# Substitutions in a minibinder against Caenorhabditis probable prefoldin subunit 5

Target sequence: MAEEPKGVPLSELSLQQLGELQKNCEQELNFFQESFNALKGLLTRNEKSISALDDVKIATAGHTALIPLSESLYIRAELSDPSKHLVEIGTGYFVELDREKAKAIFDRKKEHITKQVETVEGILKEKRRTRAYISDAFQTKVQSQLATMNTQ

Starting binder, the first template: SSSAAARVFEKAIELLNSAPPNFNVEEAKRILRRLRREFRDELDPEDVELFGKAFALALYIKSRGRFSISELREIAREAVEEFRQ

Here is the predicted structure of the unmutated complex.
Amino acid sequence: MAEEPKGVPLSELSLQQLGELQKNCEQELNFFQESFNALKGLLTRNEKSISALDDVKIATAGHTALIPLSESLYIRAELSDPSKHLVEIGTGYFVELDREKAKAIFDRKKEHITKQVETVEGILKEKRRTRAYISDAFQTKVQSQLATMNTQ
Amino acid sequence: SSSAAARVFEKAIELLNSAPPNFNVEEAKRILRRLRREFRDELDPEDVELFGKAFALALYIKSRGRFSISELREIAREAVEEFRQ
């Protein structure tokens, strides 16, 4: 990913050029921050699914449930062990798993999301550094131009 | 369901990893249409919004920054439109 154009020194850019870089960097940061928040939202939803399994364990002991055998066929069943959960393994098919196996399946599914979050955190860190460099260069050039005006 | 967005996103990453290194915007849109067909009606409106933004980011990473922010935002909007149909 390119953070700066071809290594041109920031000190050589005009105030107008530095202003445009700052605007573009802010737009990039806004995009990455929004996307980061969305990835974190996906993680939160996955954790809520695990918590719902725990709530179902408490609430469903002894209850009758309909268990799909196919898209158009169901059987009536009683859940015999509240520590076990019906987990969808494909369209319309369910298996009974204990809580630890159900949690492992959910945890495995969030692994890629977690890796993406870590990658975006790195991108955000570098973009914030770039913003700081541009802001420093802009301020330096303003002060330099003001100093030139005062000696004339 | 609330876990559907994560499943759609994981499949999206799988499809992106299979794409040619120089894939373009039209190939990204084909991936969206395939995901819509496979996961028809599984995403609620909030999940669609989260997925769209996450998908655009995955495109940025996979494309190594070739797509502009404007293109990525347009693709995110298209993802939302695809799944709301």
């Amino acid at each position: 990913m390119a953070e700066e154009p071809k290594g041109v020194p920031l000190s050589e850019l005009s105030l107008q050029q530095l202003g445009e870089l700052q605007k573009n960097c802010e737009q990039e940061l806004n995009f990455f921050q929004e996307s980061f928040n969305a990835l974190k939202g996906l993680l939160t939803r996955n954790e809520k699914s695990i918590s719902a399994l725990d709530d179902v364990k408490i609430a469903t002991a002894g209850h009758t449930a309909l268990i799909p055998l196919s898209e158009s066929l169901y059987i009536r069943a009683e859940l015999s062990d509240p520590s076990k959960h019906l987990v969808e393994i494909g369209t319309g098919y369910f298996v009974e798993l204990d809580r630890e196996k159900a949690k492992a399946i959910f945890d495995r599914k969030k692994e890629h999301i977690t890796k993406q979050v870590e990658t975006v955190e790195g991108i955000l860190k570098e973009k914030r550094r770039t913003r700081a460099y541009i802001s420093d260069a802009f301020q330096t050039k303003v002060q330099s131009q003001l100093a030139t005006m005062n000696t004339q | 369901s609330s876990s559907a967005a994560a499943r759609v996103f994981e499949k999206a990453i799988e499809l992106l990893n299979s794409a040619p290194p120089n894939f373009n915007v039209e190939e990204a849109k084909r991936i969206l249409r395939r995901l819509r067909r496979e996961f028809r009606d599984e995403l609620d409106p909030e999940d669609v919004e989260l997925f769209g933004k996450a998908f655009a980011l995955a495109l940025y990473i996979k494309s190594r920054g070739r797509f502009s922010i404007s293109e990525l935002r347009e693709i995110a909007r298209e993802a939302v439109e695809e799944f709301r149909q």

All structures and binding effects described here come from computation rather than measurement.

## Asp47 to Gln and Leu72 to Met

Binder Asp47, in helix 3, forms a salt bridge with target Arg45, while Leu72, in binder helix 4, rests on target Phe31. Replacing them with Gln and Met is predicted to be severely damaging, and the template stands. No reliable binding arrangement emerges. Neutral Gln cannot preserve the charge pairing, although Met may also be responsible.

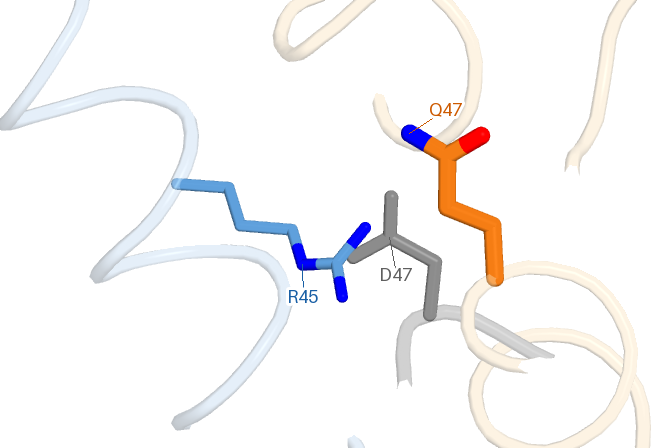
Asp47 to Gln beside target Arg45, with the old side chain gray, the new one orange and target residues blue. Here and below, any dashes link polar atoms that lie close in one sampled model; the description keeps to bonds found in a majority of the models.

## Leu50 to Val and Arg73 to Trp

In binder helix 3, Leu50 lies against target Ala38, Gly41, Leu42 and Arg45. Binder Arg73, in helix 4, touches target Phe31 and pairs with Glu34. The substitutions are predicted to be tolerated, without displacing the template. Val reaches only target Ala38 and Leu42, while Trp covers Phe31 and Glu34. Binder Glu46 loses its salt bridge to target Arg45, but binder Lys53 gains one to Glu34, perhaps compensating.

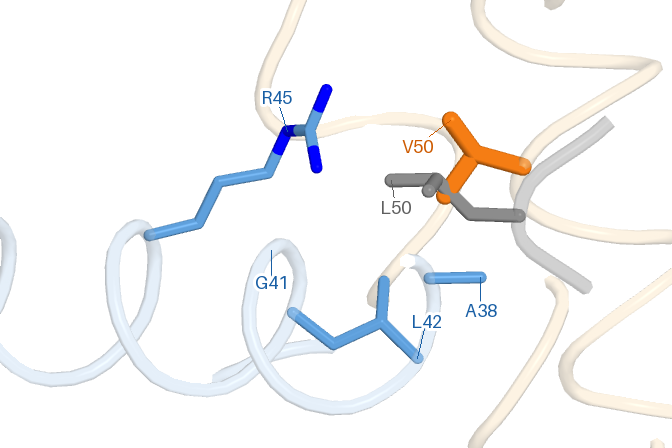
Leu50 to Val with target Ala38, Gly41, Leu42 and Arg45.

## Glu46 to Asp and Ile61 to His

Binder Glu46 makes a salt bridge with target Arg45, and binder Ile61, also in helix 3, contacts target Thr119. This design underperforms heavily in silico and is discarded. Its placement on the target is uncertain. Asp keeps the charge but may lack the reach, and the polar His ring may fit poorly in place of Ile.

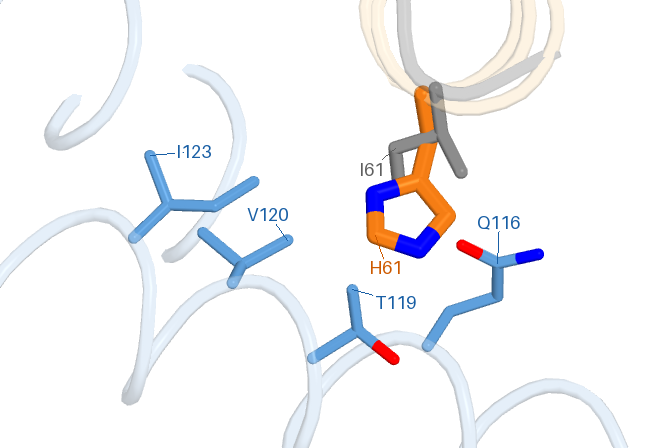
Ile61 to His, laid onto the template's pose, near target Gln116, Thr119, Val120 and Ile123.

## Ser2 to Trp and Leu57 to Gln

Ser2, in the binder's N-terminal loop, hydrogen-bonds to target Ser49. Leu57, in binder helix 3, sits among target Phe32, Ser35, Leu39 and Val120. The pair is predicted to be highly damaging and is dropped. The model finds no dependable complex. Trp removes a hydroxyl and adds bulk, while the long, polar Gln may be hard to accommodate in a mostly nonpolar patch.

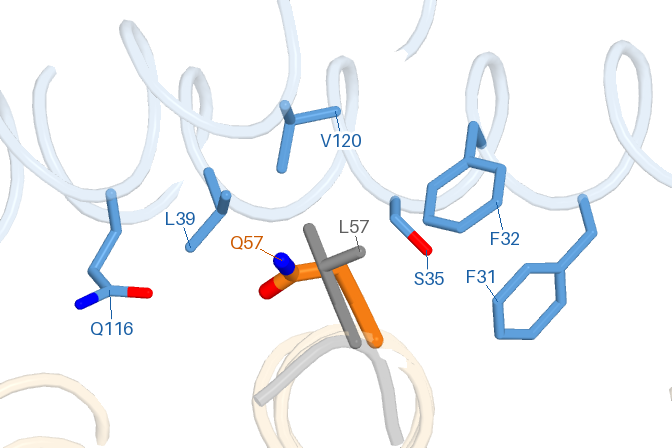
Leu57 to Gln among target Phe32, Ser35, Leu39 and Val120.

## Phe9 to Val and Glu10 to Leu

From binder helix 1, Phe9 reaches target Leu39, Leu42, Ile113 and Gln116, and its neighbor Glu10 hydrogen-bonds to target His112. In silico, the design underperforms by a wide margin, so the template is retained. No convincing docked structure results. Shrinking Phe to Val plausibly leaves a hydrophobic cavity, though the effect of Leu cannot be separated.

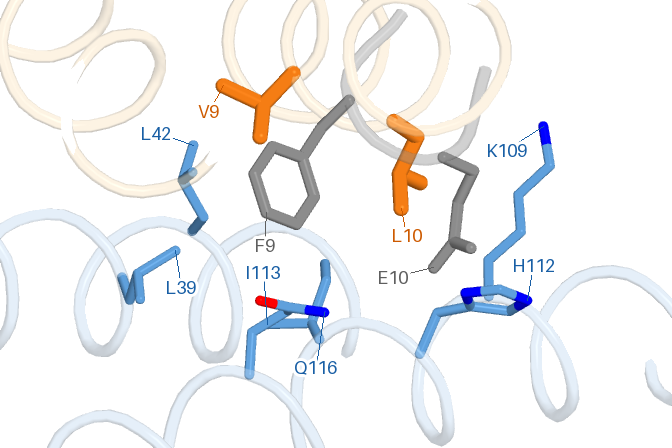
Phe9 to Val and Glu10 to Leu near target Leu39, Leu42, His112, Ile113 and Gln116.

## Ala56 to Glu and Tyr60 to Glu

Binder Ala56 touches target Phe31, and binder Tyr60, a turn further along helix 3, contacts target Phe32 and Ile123. Placing Glu at both positions is predicted to be severely damaging, and neither is kept. The binder has no well-defined position, probably because carboxylates are costly to bury against aromatic and aliphatic surfaces.

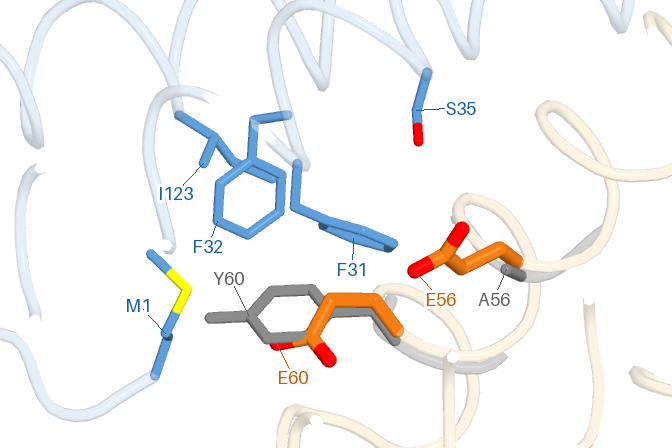
Ala56 to Glu and Tyr60 to Glu, laid onto the template's pose, near target Phe31, Phe32 and Ile123.

## Glu10 to Asp and Lys53 to Asp

Binder Glu10 leans on and hydrogen-bonds to target His112, while Lys53, in binder helix 3, lies on target Ala38. The design strongly underperforms the template in silico and is set aside. Its contacts cannot be assigned reliably. Asp offers little nonpolar surface and is a poor helix former, and at binder position 53 it may also repel target Glu34.

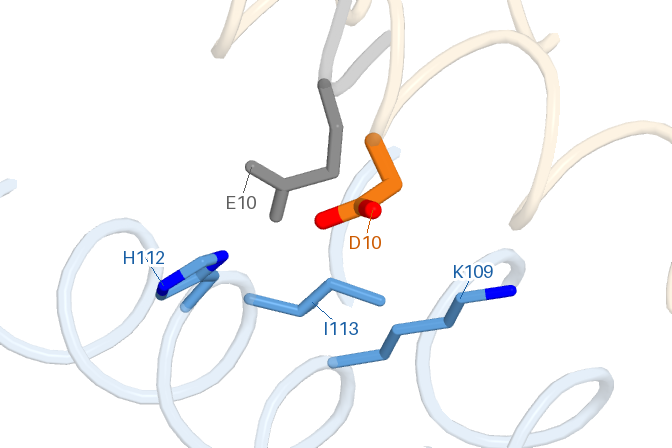
Glu10 to Asp near target Lys109, His112 and Ile113.

## Leu50 to Met and Ala56 to Lys

Binder Leu50 covers the target surface from Ala38 to Arg45, and binder Ala56 meets target Phe31. Together, these substitutions are predicted to be very damaging, leaving the template in place. No trustworthy complex forms in the model. Because Met conserves hydrophobic character, the likelier cause is a long, charged Lys where only a methyl group sat.

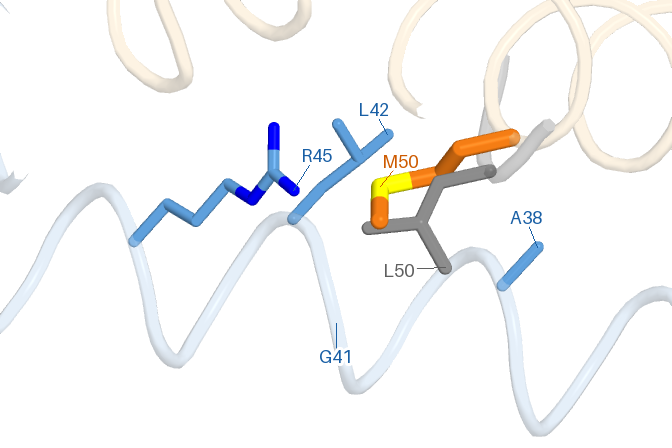
Leu50 to Met with target Ala38, Gly41, Leu42 and Arg45.

## Ala54 to Gly and Leu72 to Val

Ala54, in binder helix 3, only grazes target Ala38, Leu39 and Leu42, while binder Leu72 contacts target Phe31. The design performs on a par with the template in silico and is not adopted. The binder docks differently, with the Gly backbone hydrogen-bonding to target Gln116 and Val still touching Phe31. The altered pose makes this weak evidence about either position in the original arrangement.

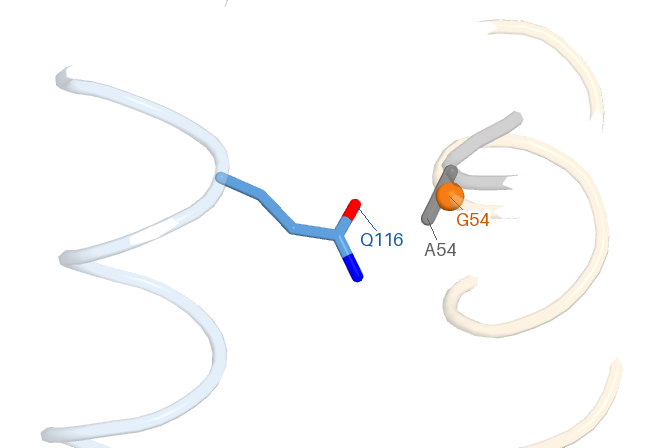
Ala54 to Gly near target Gln116, with the old binder laid onto the new pose.

## Glu10 to Val and Leu57 to Thr

Binder Glu10 engages target His112, and binder Leu57 contacts target Phe32, Ser35, Leu39 and Val120. The combination is predicted to be strongly advantageous, and this design becomes the template. Val lies against both target Lys109 and His112. Thr gives up the wider packing of Leu but hydrogen-bonds to target Ser35, and binder Leu50 loses touch with target Leu42.

Thr may succeed where Gln did not because it is compact and places its hydroxyl beside a partner. Val may supply a nonpolar surface that Asp lacked; the earlier Leu at binder position 10 is hard to judge because it accompanied the loss of Phe9. Neither substitution can be credited alone.

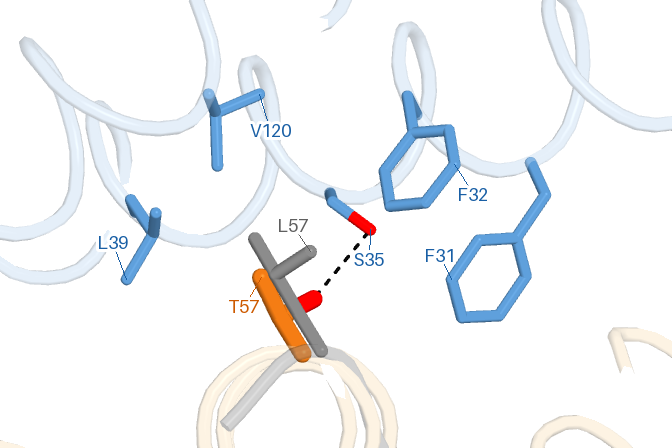
Leu57 to Thr with target Phe31, Phe32, Ser35, Leu39 and Val120.

## Ser2 to Val and Ala56 to Lys

In the new template, binder Ser2 only brushes target Arg45 and Ser49, and binder Ala56 still rests on target Phe31. This design underperforms greatly in silico and is rejected. Val contacts target Ser49, while Lys touches Phe31 and forms a salt bridge with Glu34. These added contacts do not explain the decline. Lys at binder position 56 also featured in an earlier large loss, suggesting that the site needs a small residue.

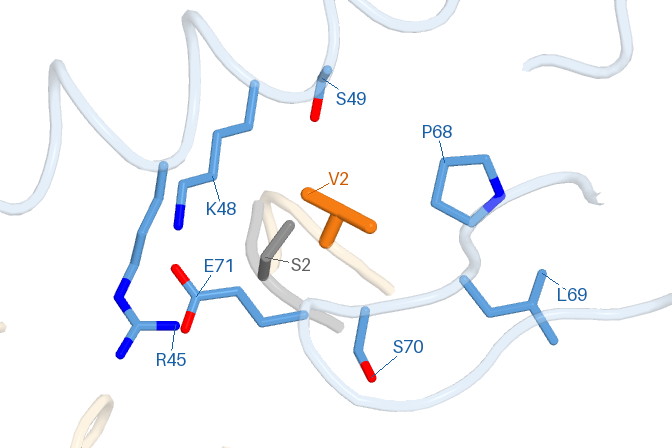
Ser2 to Val near target Arg45, Lys48 and Ser49, with the old binder laid onto the new pose.

## Asp47 to Gln and Leu50 to Lys

Binder Asp47 pairs with target Arg45, and binder Leu50 now contacts target Ala38, Gly41 and Arg45. The substitutions are predicted to be damaging and are not carried forward. Gln still touches target Arg45, but the salt bridges from binder positions 46 and 47 both disappear, and Lys contacts only target Ala38. Removing an acid while adding a base probably makes this region a poorer match for the arginine.

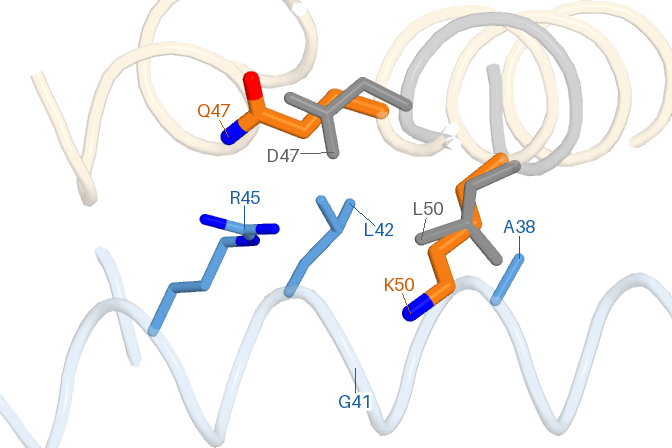
Asp47 to Gln and Leu50 to Lys with target Ala38, Gly41, Leu42 and Arg45.

## Leu50 to Met and Arg64 to Trp

Binder Leu50 lies on target Ala38, Gly41 and Arg45, whereas Arg64, in a binder loop, has no stable target contact. Both changes together are predicted to be tolerated, and the template stays. Met contacts target Ala38, Gly41 and Leu42, while Trp finds no steady partner. This supports the inference that Lys at binder position 56 caused the earlier loss involving Met50.

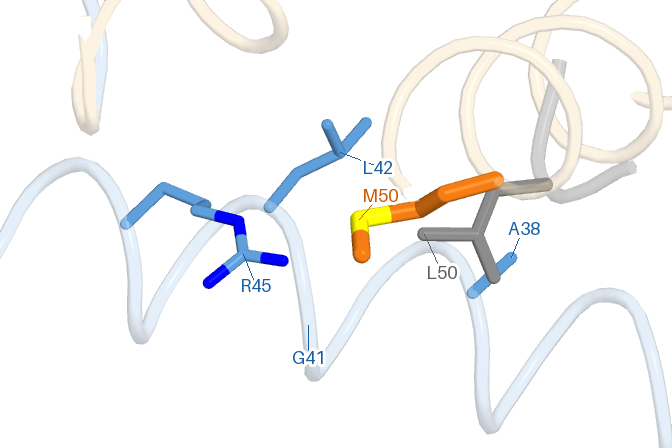
Leu50 to Met beside target Ala38, Gly41, Leu42 and Arg45.

## Arg64 to Ile and Ile69 to Thr

Binder Arg64 makes no lasting contact, while Ile69, in binder helix 4, touches target Glu28, Phe31 and Phe32. The design underperforms in silico and is discarded. Thr retains target Glu28 and Phe31 but loses Phe32, and binder Arg73 gains a hydrogen bond to the backbone of target Gln27. Since the new Ile64 remains unengaged, reduced hydrophobic packing at binder position 69 is the likelier cause.

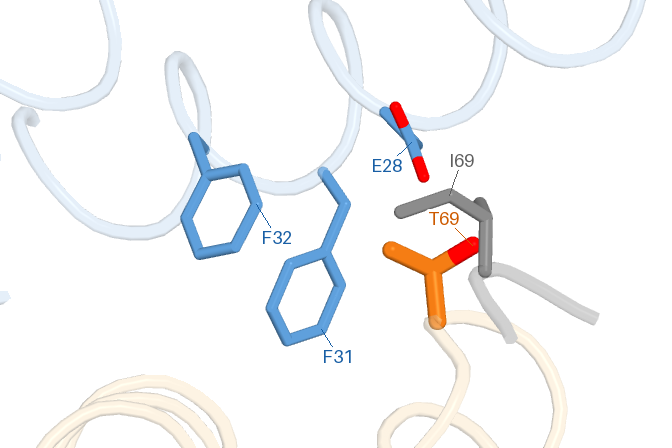
Ile69 to Thr with target Glu28, Phe31 and Phe32.

## Tyr60 to Leu and Arg73 to Ile

Binder Tyr60 spans target Phe32 and Ile123, and binder Arg73 contacts target Phe31 and Glu34. Replacing both with aliphatic residues is predicted to be severely damaging, so the template is unchanged. The complex is too uncertain to interpret. Trp was accepted at binder position 73, which points tentatively to the missing Tyr ring.

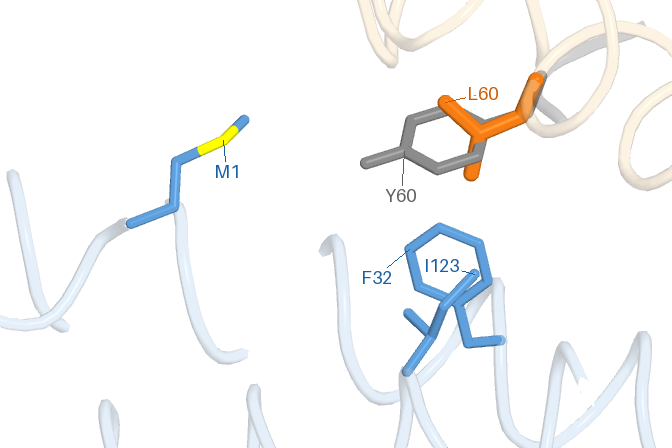
Tyr60 to Leu near target Met1, Phe32 and Ile123.

## Arg7 to Asp and Ile13 to Leu

In binder helix 1, Arg7 lies against the similarly charged target Lys109, and Ile13 touches target Gln116. This design outperforms the template in silico and replaces it. Asp forms a salt bridge with target Lys109, and Leu keeps the Gln116 contact. Binder Ser3 also gains a hydrogen bond to target Ser49, and binder Leu50 regains target Leu42. Turning repulsion into attraction is a plausible explanation, although Leu13 may contribute.

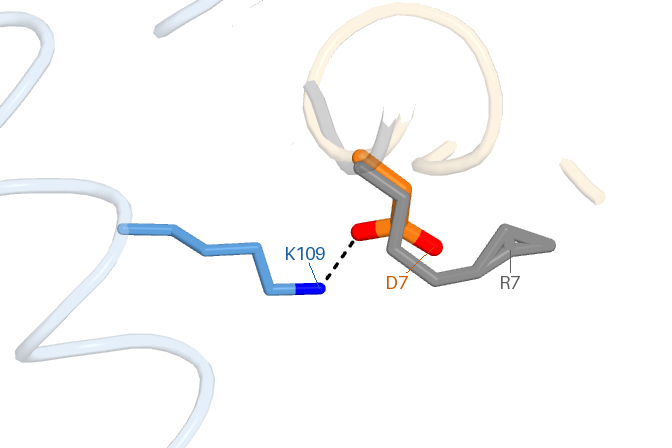
Arg7 to Asp beside target Lys109.

## Ser3 to Ala and Arg73 to Asn

Ser3, in binder helix 1, hydrogen-bonds to target Ser49, while binder Arg73 rests on target Phe31 and pairs with Glu34. The substitutions are predicted to be tolerated but are not retained. Ala scarcely reaches target Arg45 and Ser49, and Asn keeps only the Phe31 contact. The lost polar interactions appear dispensable, perhaps because water competes for such partners.

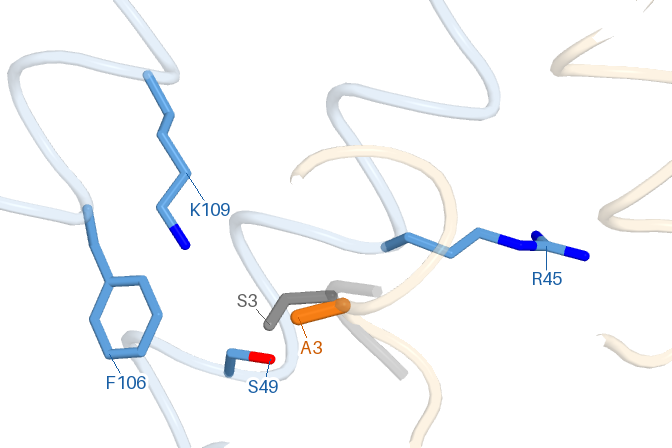
Ser3 to Ala near target Arg45, Ser49, Phe106 and Lys109.

## Ala56 to Trp and Tyr60 to Leu

Binder Ala56 abuts target Phe31, and binder Tyr60 contacts target Phe32 and Ile123. The design falls far behind the template in silico and is dropped. Trp touches target Phe31 and hydrogen-bonds to Ser35, but Leu no longer reaches Ile123. Binder Ser3 and Lys53 also lose their respective contacts with target Ser49 and Ala38. Crowding by Trp and reduced coverage by Leu could both contribute.

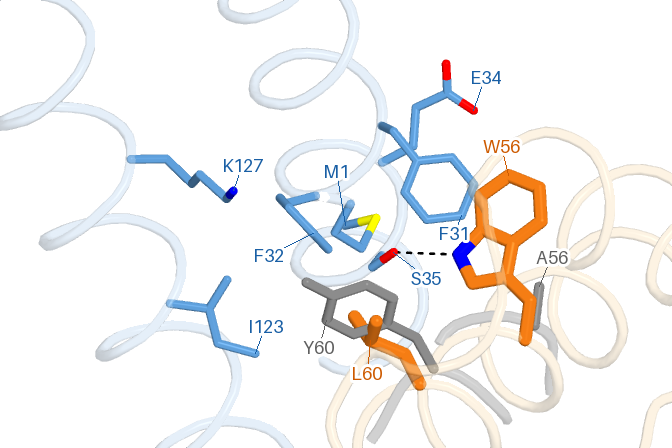
Ala56 to Trp and Tyr60 to Leu near target Phe31, Phe32, Ser35 and Ile123.

## Asp7 to Glu and Leu50 to Ile

Binder Asp7 pairs with target Lys109, and binder Leu50 contacts target Ala38, Gly41, Leu42 and Arg45. This design roughly matches the template in silico, and the template is kept. Glu preserves the salt bridge, while Ile, like Val earlier, touches only target Ala38 and Leu42. Chemical class seems to matter more than exact shape at both positions.

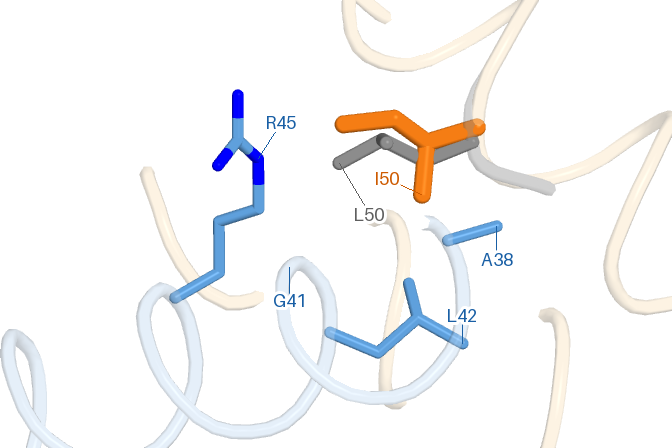
Leu50 to Ile with target Ala38, Gly41, Leu42 and Arg45.

## Final design and target preferences

The best design carries Glu10 to Val, Leu57 to Thr, Arg7 to Asp and Ile13 to Leu. It greatly outperforms the starting binder in silico, and its interface is modelled with confidence.

Final sequence: SSSAAADVFVKALELLNSAPPNFNVEEAKRILRRLRREFRDELDPEDVELFGKAFATALYIKSRGRFSISELREIAREAVEEFRQ

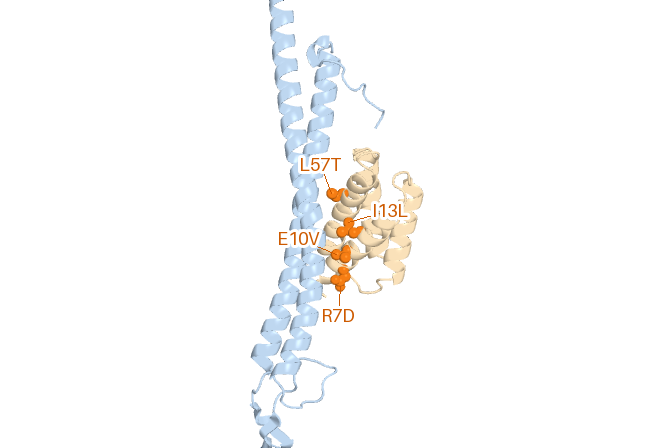
The final complex, with the target pale blue, the binder pale orange and side chains that differ from the start as orange spheres.

The predictions favor a largely nonpolar interface with matched charges, though paired substitutions make each assignment an inference. On the binder, they favor Phe9 against target Leu39, Leu42 and Ile113, Tyr60 across target Phe32 and Ile123, and Ile69 beside target Phe31. Binder position 56 appears to need a small side chain such as Ala, whereas position 50 accepts Leu, Ile, Val or Met. The largest predicted gain combines binder Val10, against target Lys109 and His112, with compact, polar Thr57 facing target Ser35.

The favored charges are Asp or Glu at binder position 7, opposite target Lys109, and binder Glu46 and Asp47, opposite target Arg45. Binder positions 3 and 73 are more forgiving. The predictions argue against bulk or charge at binder position 56, removal of the rings at 9 and 60, Gln at 57, and a more positive surface near target Arg45.